Interviewer: What chemical problem does this site on the antibiotic biosynthesis monooxygenase from Actinomycetes pose?

Designer: An antibody Fv must cover a helix that mixes greasy side chains with positive charges, along with the adjoining loop and strand. The structures and binding effects we discuss are all computed, and none is measured.

Interviewer: The target is: MIVRMWEATIAPGRYDEAVEWVRRDLVKRALFTAGCMAAEILVHEGSPASVVLLTRWDVAPVFAEGPPDGMFVRARAQHLQTLRPDIA

The starting Fv, numbered sequentially along each chain, is: VH: QVQLVQSGAEVKKPGSSVKVSCKASGGTFSNSLVSWVRQAPGQGLEWMGGIVPNFDIANYAQKFQGRVTITADESTSTAYMELSSLRSEDTAVYYCARSLPFGPANLEIWGQGTMVTVSS VL: DIQMTQSPSTLSASVGDRVTITCRASRDVNKALAWYQQKPGKAPKLLIYLASRLQSGVPSRFSGSGSGTEFTLTISSLQPDDFATYYCQQSYSYEGYTFGGGTKVEIK

The predicted pose of the binder on its target:
Amino acid sequence: MIVRMWEATIAPGRYDEAVEWVRRDLVKRALFTAGCMAAEILVHEGSPASVVLLTRWDVAPVFAEGPPDGMFVRARAQHLQTLRPDIA
Amino acid sequence: QVQLVQSGAEVKKPGSSVKVSCKASGGTFSNSLVSWVRQAPGQGLEWMGGIVPNFDIANYAQKFQGRVTITADESTSTAYMELSSLRSEDTAVYYCARSLPFGPANLEIWGQGTMVTVSS
Amino acid sequence: DIQMTQSPSTLSASVGDRVTITCRASRDVNKALAWYQQKPGKAPKLLIYLASRLQSGVPSRFSGSGSGTEFTLTISSLQPDDFATYYCQQSYSYEGYTFGGGTKVEIK
């Protein structure tokens, strides 16, 4: 199980627009990409505001976020492995 | 057993719309992707679009963008596909199909198909 | 969108033959490729997903291989039940999940 963490700092004055883009466009891209198992959006309404999209995959995704110009100050993605000390 | 049961055959005139239903039984509806695939007589398969019901997020093939609307009702485990501005070349069997979990990699459960005939 | 080219379009074979069908993508689809079997008047049936994973209930004589742009479906020993049309489908591009044109496997 692979977790892709995409995280971004939202440009000033664009919080609602940015979160809506993540909700409508970015989540859609993930859910309609092969191997996607789950998606979760996390937000921080601070100054600066930020957003995280966590997606879970049974195979490493070949997928780029491609945000609109000027919507985010910075963005990055990384792939994480699930480390399971807890065994069910 | 998981099954997808579609609404019955339709005969339509050019310029009208058709709405086909796809009811899921015996399995998970919410955490799946329901796709619509059509097949004209004697032709191959064509993916039209799909929906992930619990997110209420639909995606459409570019060819059908603007003419197709795909919706879902979780309370009845039913997906719908509506195709507007019908033309004779829209005559086809329309299938719904489900993939699990999300991700449209594998359409493992298919409906029986709905024949839609468009003629003047 | 990503174009899928199947070959051959029609194939004549005898029971017991090894059958190979190929599918080529116009762009890299990684392993996001599935194979379906369809008989006349019936819905397609999933055989292989993620290029090489056998769907539950599908006989082990079916196998899939490939990655990127070139993919193969193999039937190791053709059975009477295997005379059908076979389709590949890519599910890599969220903008559309295109099918190949199909390969009809007929009795020789």
């Amino acid at each position: 199980m692979i977790v892709r963490m995409w995280e971004a700092t939202i440009a000033p004055g664009r919080y609602d627009e940015a979160v809506e883009w993540v909700r409508r466009d970015l989540v859609k891209r993930a859910l309609f990409t092969a191997g996607c198992m789950a998606a979760e959006i996390l937000v921080h309404e601070g100054s600066p505001a930020s957003v995280v999209l966590l997606t879970r995959w049974d195979v490493a995704p070949v997928f780029a976020e491609g945000p609109p110009d000027g919507m985010f100050v910075r963005a990055r993605a990384q792939h994480l492995q699930t480390l399971r000390p807890d065994i069910a | 057993q998981v099954q997808l049961v579609q609404s019955g055959a339709e005969v339509k005139k050019p310029g009208s719309s058709v709405k086909v239903s796809c009811k899921a039984s015996g399995g998970t509806f919410s955490n799946s992707l329901v796709s619509w695939v059509r097949q004209a007589p004697g032709q191959g398969l064509e993916w039209m679009g799909g929906i992930v019901p619990n997110f209420d997020i639909a995606n459409y093939a570019q060819k059908f963008q603007g003419r197709v609307t795909i919706t879902a009702d979780e309370s009845t485990s039913t997906a719908y596909m509506e195709l507007s501005s019908l033309r004779s070349e829209d005559t086809a069997v329309y299938y719904c199909a489900r993939s699990l979990p999300f991700g449209p990699a594998n359409l493992e459960i298919w409906g029986q198909g709905t024949m839609v005939t468009v003629s003047s | 969108d990503i174009q899928m080219t199947q070959s051959p379009s029609t194939l004549s074979a005898s029971v017991g033959d090894r059958v190979t069908i190929t599918c080529r993508a116009s762009r890299d689809v990684n392993k996001a490729l599935a194979w379906y079997q369809q008989k006349p008047g019936k819905a397609p049936k999933l055989l292989i997903y993620l290029a090489s994973r056998l769907q539950s209930g599908v006989p082990s004589r079916f196998s899939g291989s490939g990655s990127g742009t070139e993919f193969t479906l193999t039937i190791s020993s053709l059975q009477p039940d295997d005379f059908a049309t076979y389709y590949c489908q890519q599910s890599y591009s969220y903008e559309g999940y295109t099918f190949g044109g199909g390969t009809k496997v007929e009795i020789k």

Where do they meet?

Designer: Target F32 sits among loops from both VH and VL. CDR-H2 covers the helix at V27, K28 and L31, while CDR-H3 reaches from L31 to A38.

Interviewer: What does VH A105->L + VL Y92->H do?

Designer: It is predicted to improve binding and becomes the best design so far. In CDR-H3, alanine reaches only target A34, whereas leucine also covers F32 and T33. In CDR-L3, histidine gives up tyrosine's contact with target V62 and just grazes T33 and A34. Backbone hydrogen bonds also rearrange. The added nonpolar coverage may help, but neither mutation is tested alone.

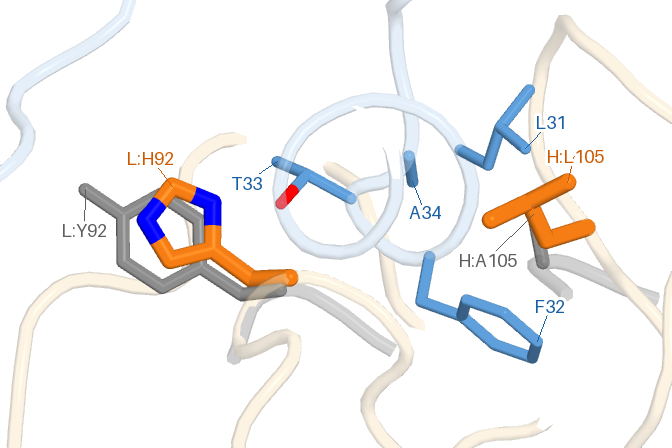
VH A105->L + VL Y92->H beside target L31, F32, T33 and A34, with old side chains gray, new ones orange and target residues blue. In every panel, a dashed line is a polar contact in that particular model; the text counts only contacts that most of the models share.

Interviewer: On top of that, VH P101->L + VL Y94->W?

Designer: This design comes out ahead in the prediction, so both mutations carry forward. Proline in CDR-H3 has no steady contact by now, while leucine meets target L31. Tryptophan in CDR-L3 keeps tyrosine's contacts with target R29, F32 and F63 and adds K28, plausibly because a broader ring can lie along lysine's hydrocarbon stem. Framework VH W47 also reaches F32.

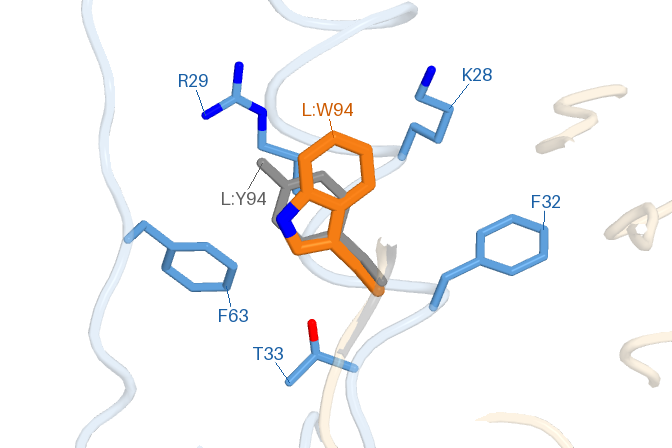
VL Y94->W with target K28, R29, F32, T33 and F63.

Interviewer: How about VH G50->P?

Designer: It is predicted to impair binding severely. This CDR-H2 glycine only brushes target F32. Proline packs against it, but VH W47 loses F32, VH V52 loses L31 and VH I57 loses V27. The rigid ring probably displaces its neighbors.

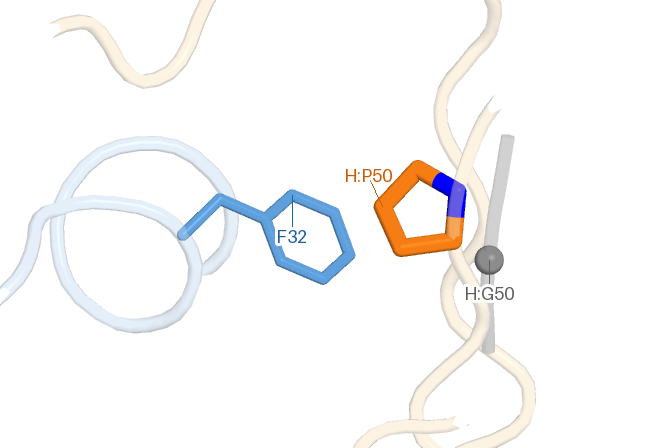
VH G50->P with target F32.

Interviewer: And VL W94->D?

Designer: That comes out behind in the prediction. Aspartate retains target R29 and F32 but loses K28 and F63, and VH W47 leaves F32. An acid looks suited to lysine and arginine, yet no salt bridge appears.

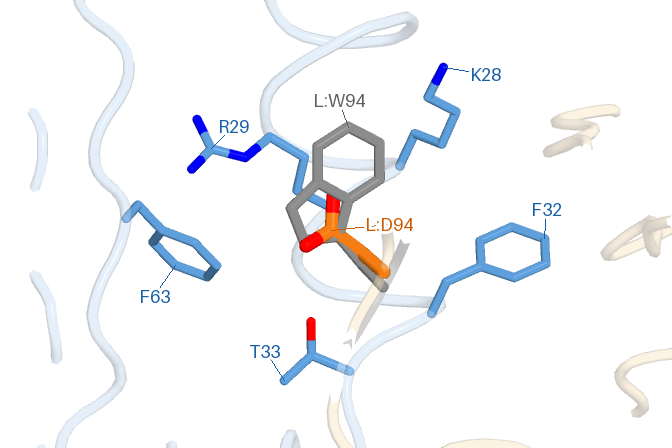
VL W94->D with target K28, R29, F32, T33 and F63.

Interviewer: What happens with VH L101->S?

Designer: The mutation is predicted to impair binding. Leucine rests against target L31, while small, polar serine finds no steady partner. This single change suggests that leucine's hydrophobic contact matters.

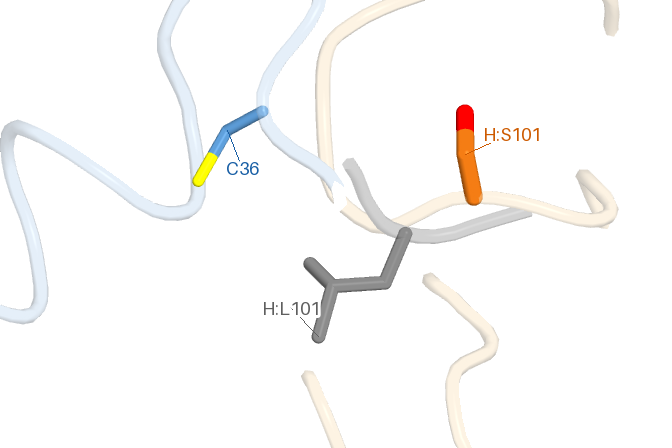
VH L101->S with target C36.

Interviewer: What about VH V52->N + VH L101->I?

Designer: The pair falls far behind in the prediction. Valine in CDR-H2 packs against target L31 and F32, which polar asparagine merely skims. Isoleucine trades leucine's L31 contact for faint ones with C36 and M37, and VH F102 loses L31 and A38. Both polarity and altered branching could be responsible.

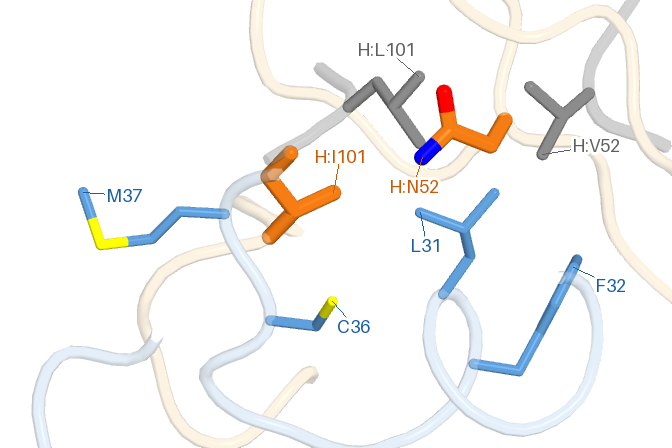
VH V52->N + VH L101->I with target L31, F32, C36 and M37.

Interviewer: How does VH G50->R + VL W94->Y fare?

Designer: It is predicted to impair binding heavily. No reliable pose emerges, so new contacts cannot explain it. Tyrosine is accommodated in the starting design, which makes me suspect a bulky arginine replacing glycine next to target F32.

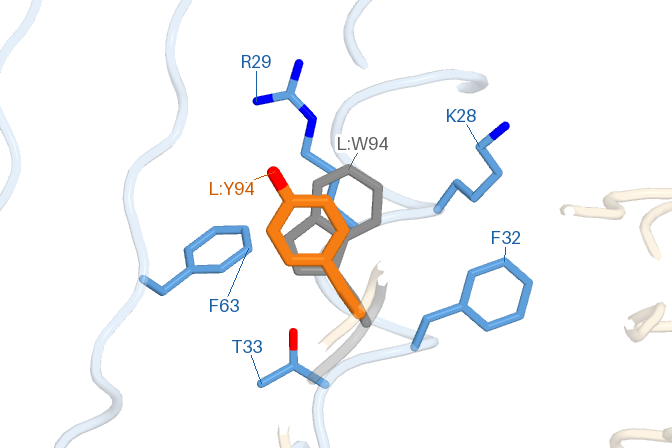
VL W94->Y with target K28, R29, F32, T33 and F63.

Interviewer: And VH L101->P + VH P104->L?

Designer: This comes out behind in the prediction. VH 101 swaps target L31 for M37, and VH 104 loses its faint touch on A34. VH L105 also leaves F32 and T33, and VL S91 loses its backbone hydrogen bond to A34. Moving the proline may reshape CDR-H3.

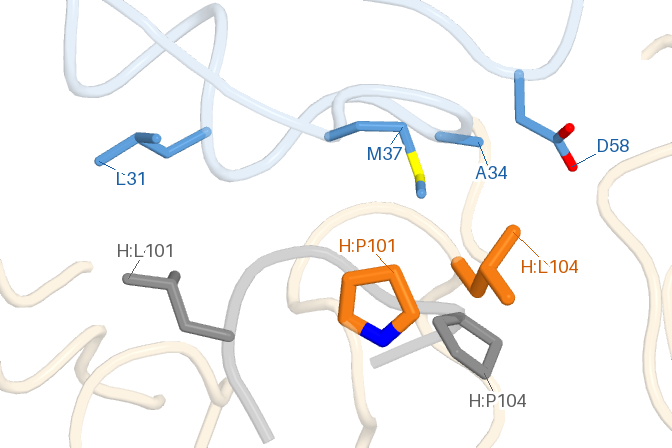
VH L101->P + VH P104->L with target L31, A34, M37 and D58.

Interviewer: What does VH I57->T do?

Designer: It is predicted to impair binding. Isoleucine in CDR-H2 spans target V27 and K28, but threonine keeps only K28, and VH D56 loses its hydrogen bond to the R24 backbone. The shorter, more polar side chain seems a poorer partner for valine.

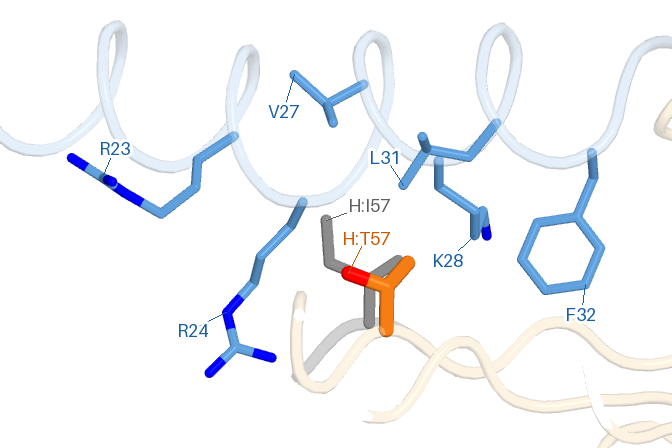
VH I57->T with target R23, R24, V27, K28, L31 and F32.

Interviewer: How about VL W94->E?

Designer: The prediction puts it behind the best design so far. Like aspartate, glutamate holds target R29 and F32, loses K28 and F63, and costs VH W47 its F32 contact. A longer acid apparently cannot replace the ring either.

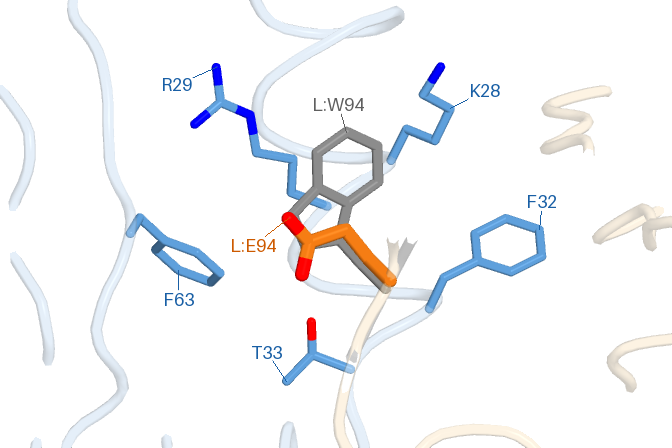
VL W94->E with target K28, R29, F32, T33 and F63.

Interviewer: What of VH G50->N + VL S91->T?

Designer: It comes out far behind in the prediction. Originally the glycine borders target F32, and the CDR-L3 serine bonds backbone to backbone with A34. Crowding at either is conceivable, but the new pose is too uncertain to say.

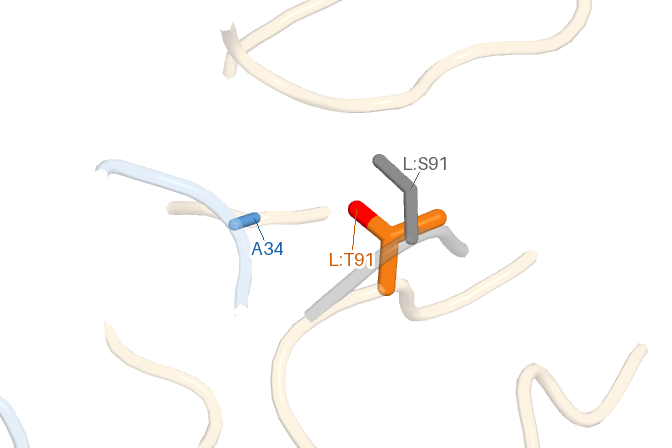
VL S91->T with target A34.

Interviewer: And VH G103->D + VL N30->S?

Designer: Together they are predicted to impair binding sharply. The CDR-H3 glycine makes a backbone hydrogen bond with target G35; aspartate loses it and hardly reaches C36, which VH F102 also leaves. In CDR-L1, serine drops asparagine's marginal contact with target V59. Glycine may permit a close backbone approach, though its role is not isolated.

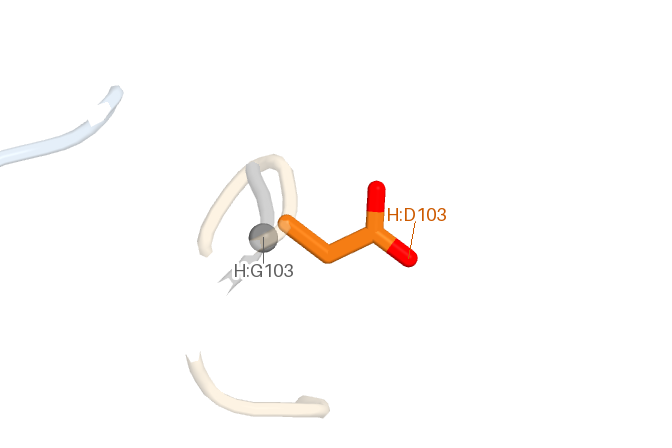
VH G103->D, with no target residue near enough to draw.

Interviewer: What about VH L105->M + VL W94->A?

Designer: This design lands far behind in the prediction. Methionine keeps target A34 but loses F32 and T33, while alanine loses K28 and F63. VH W47 also leaves F32. Both mutations thin the packing, so their shares are unclear.

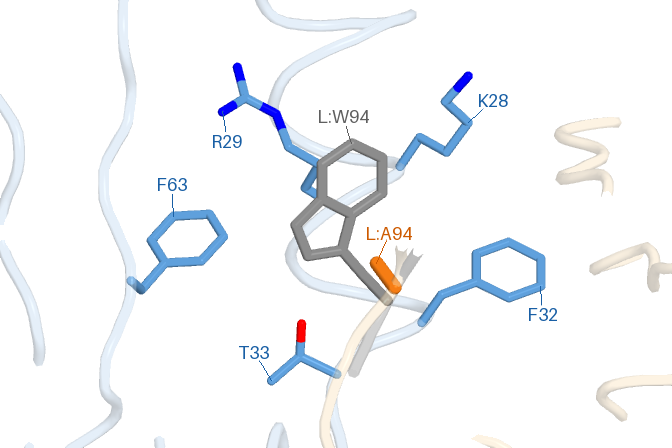
VL W94->A with target K28, R29, F32, T33 and F63.

Interviewer: How does VL Y97->R do?

Designer: It comes out about level in the prediction and is not kept. This CDR-L3 tyrosine packs against target F32 and hydrogen-bonds to its backbone. Arginine preserves the bond and loses the packing, at little apparent cost.

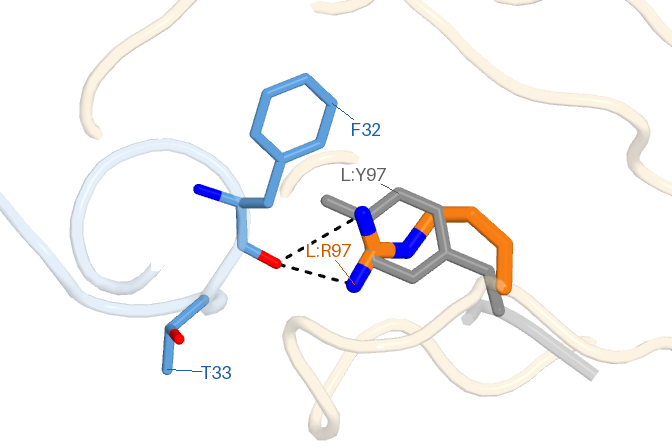
VL Y97->R with target F32 and T33.

Interviewer: And VL Y97->F?

Designer: It is predicted to improve binding and is kept. Phenylalanine retains the packing on target F32 without the hydrogen bond, and VH F55 gains a bond to the R23 backbone. Perhaps burying a polar group here costs more than its bond repays, though the contacts alone don't settle that.

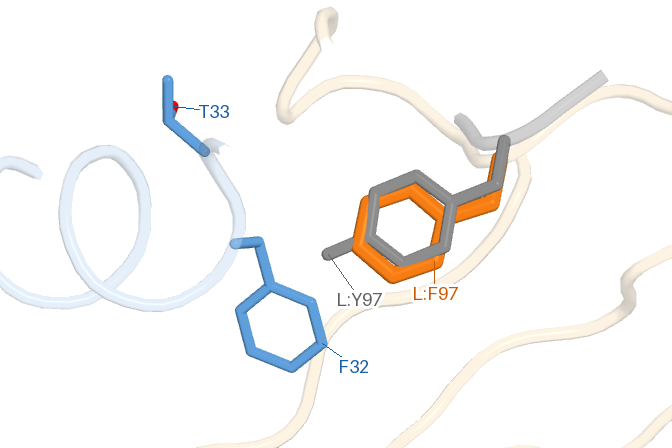
VL Y97->F with target F32 and T33.

Interviewer: Which design is best overall?

Designer: That one, which comes out far ahead of the start in the prediction. It carries VH P101->L + VH A105->L + VL Y92->H + VL Y94->W + VL Y97->F.

Its sequence is: VH: QVQLVQSGAEVKKPGSSVKVSCKASGGTFSNSLVSWVRQAPGQGLEWMGGIVPNFDIANYAQKFQGRVTITADESTSTAYMELSSLRSEDTAVYYCARSLLFGPLNLEIWGQGTMVTVSS VL: DIQMTQSPSTLSASVGDRVTITCRASRDVNKALAWYQQKPGKAPKLLIYLASRLQSGVPSRFSGSGSGTEFTLTISSLQPDDFATYYCQQSHSWEGFTFGGGTKVEIK

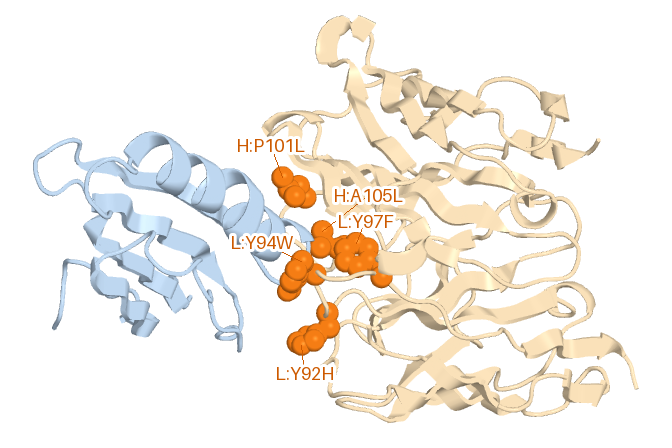
The final complex, target pale blue and binder pale orange, with side chains that differ from the start as orange spheres.

Interviewer: So what does this target want?

Designer: The predictions favor nonpolar packing around target L31 and F32: leucine at VH 101, phenylalanine at VL 97, and tryptophan at VL 94, which also covers K28 and R29. VH I57 suits target V27. With less certainty, since the evidence comes from paired mutations, they favor VH V52, VH L105 and a glycine at VH 103 against the target's loop backbone.

They favor keeping glycine at VH 50, and avoiding small polar residues at VH 57 and 101 or acids at VL 94, despite the positive charges nearby.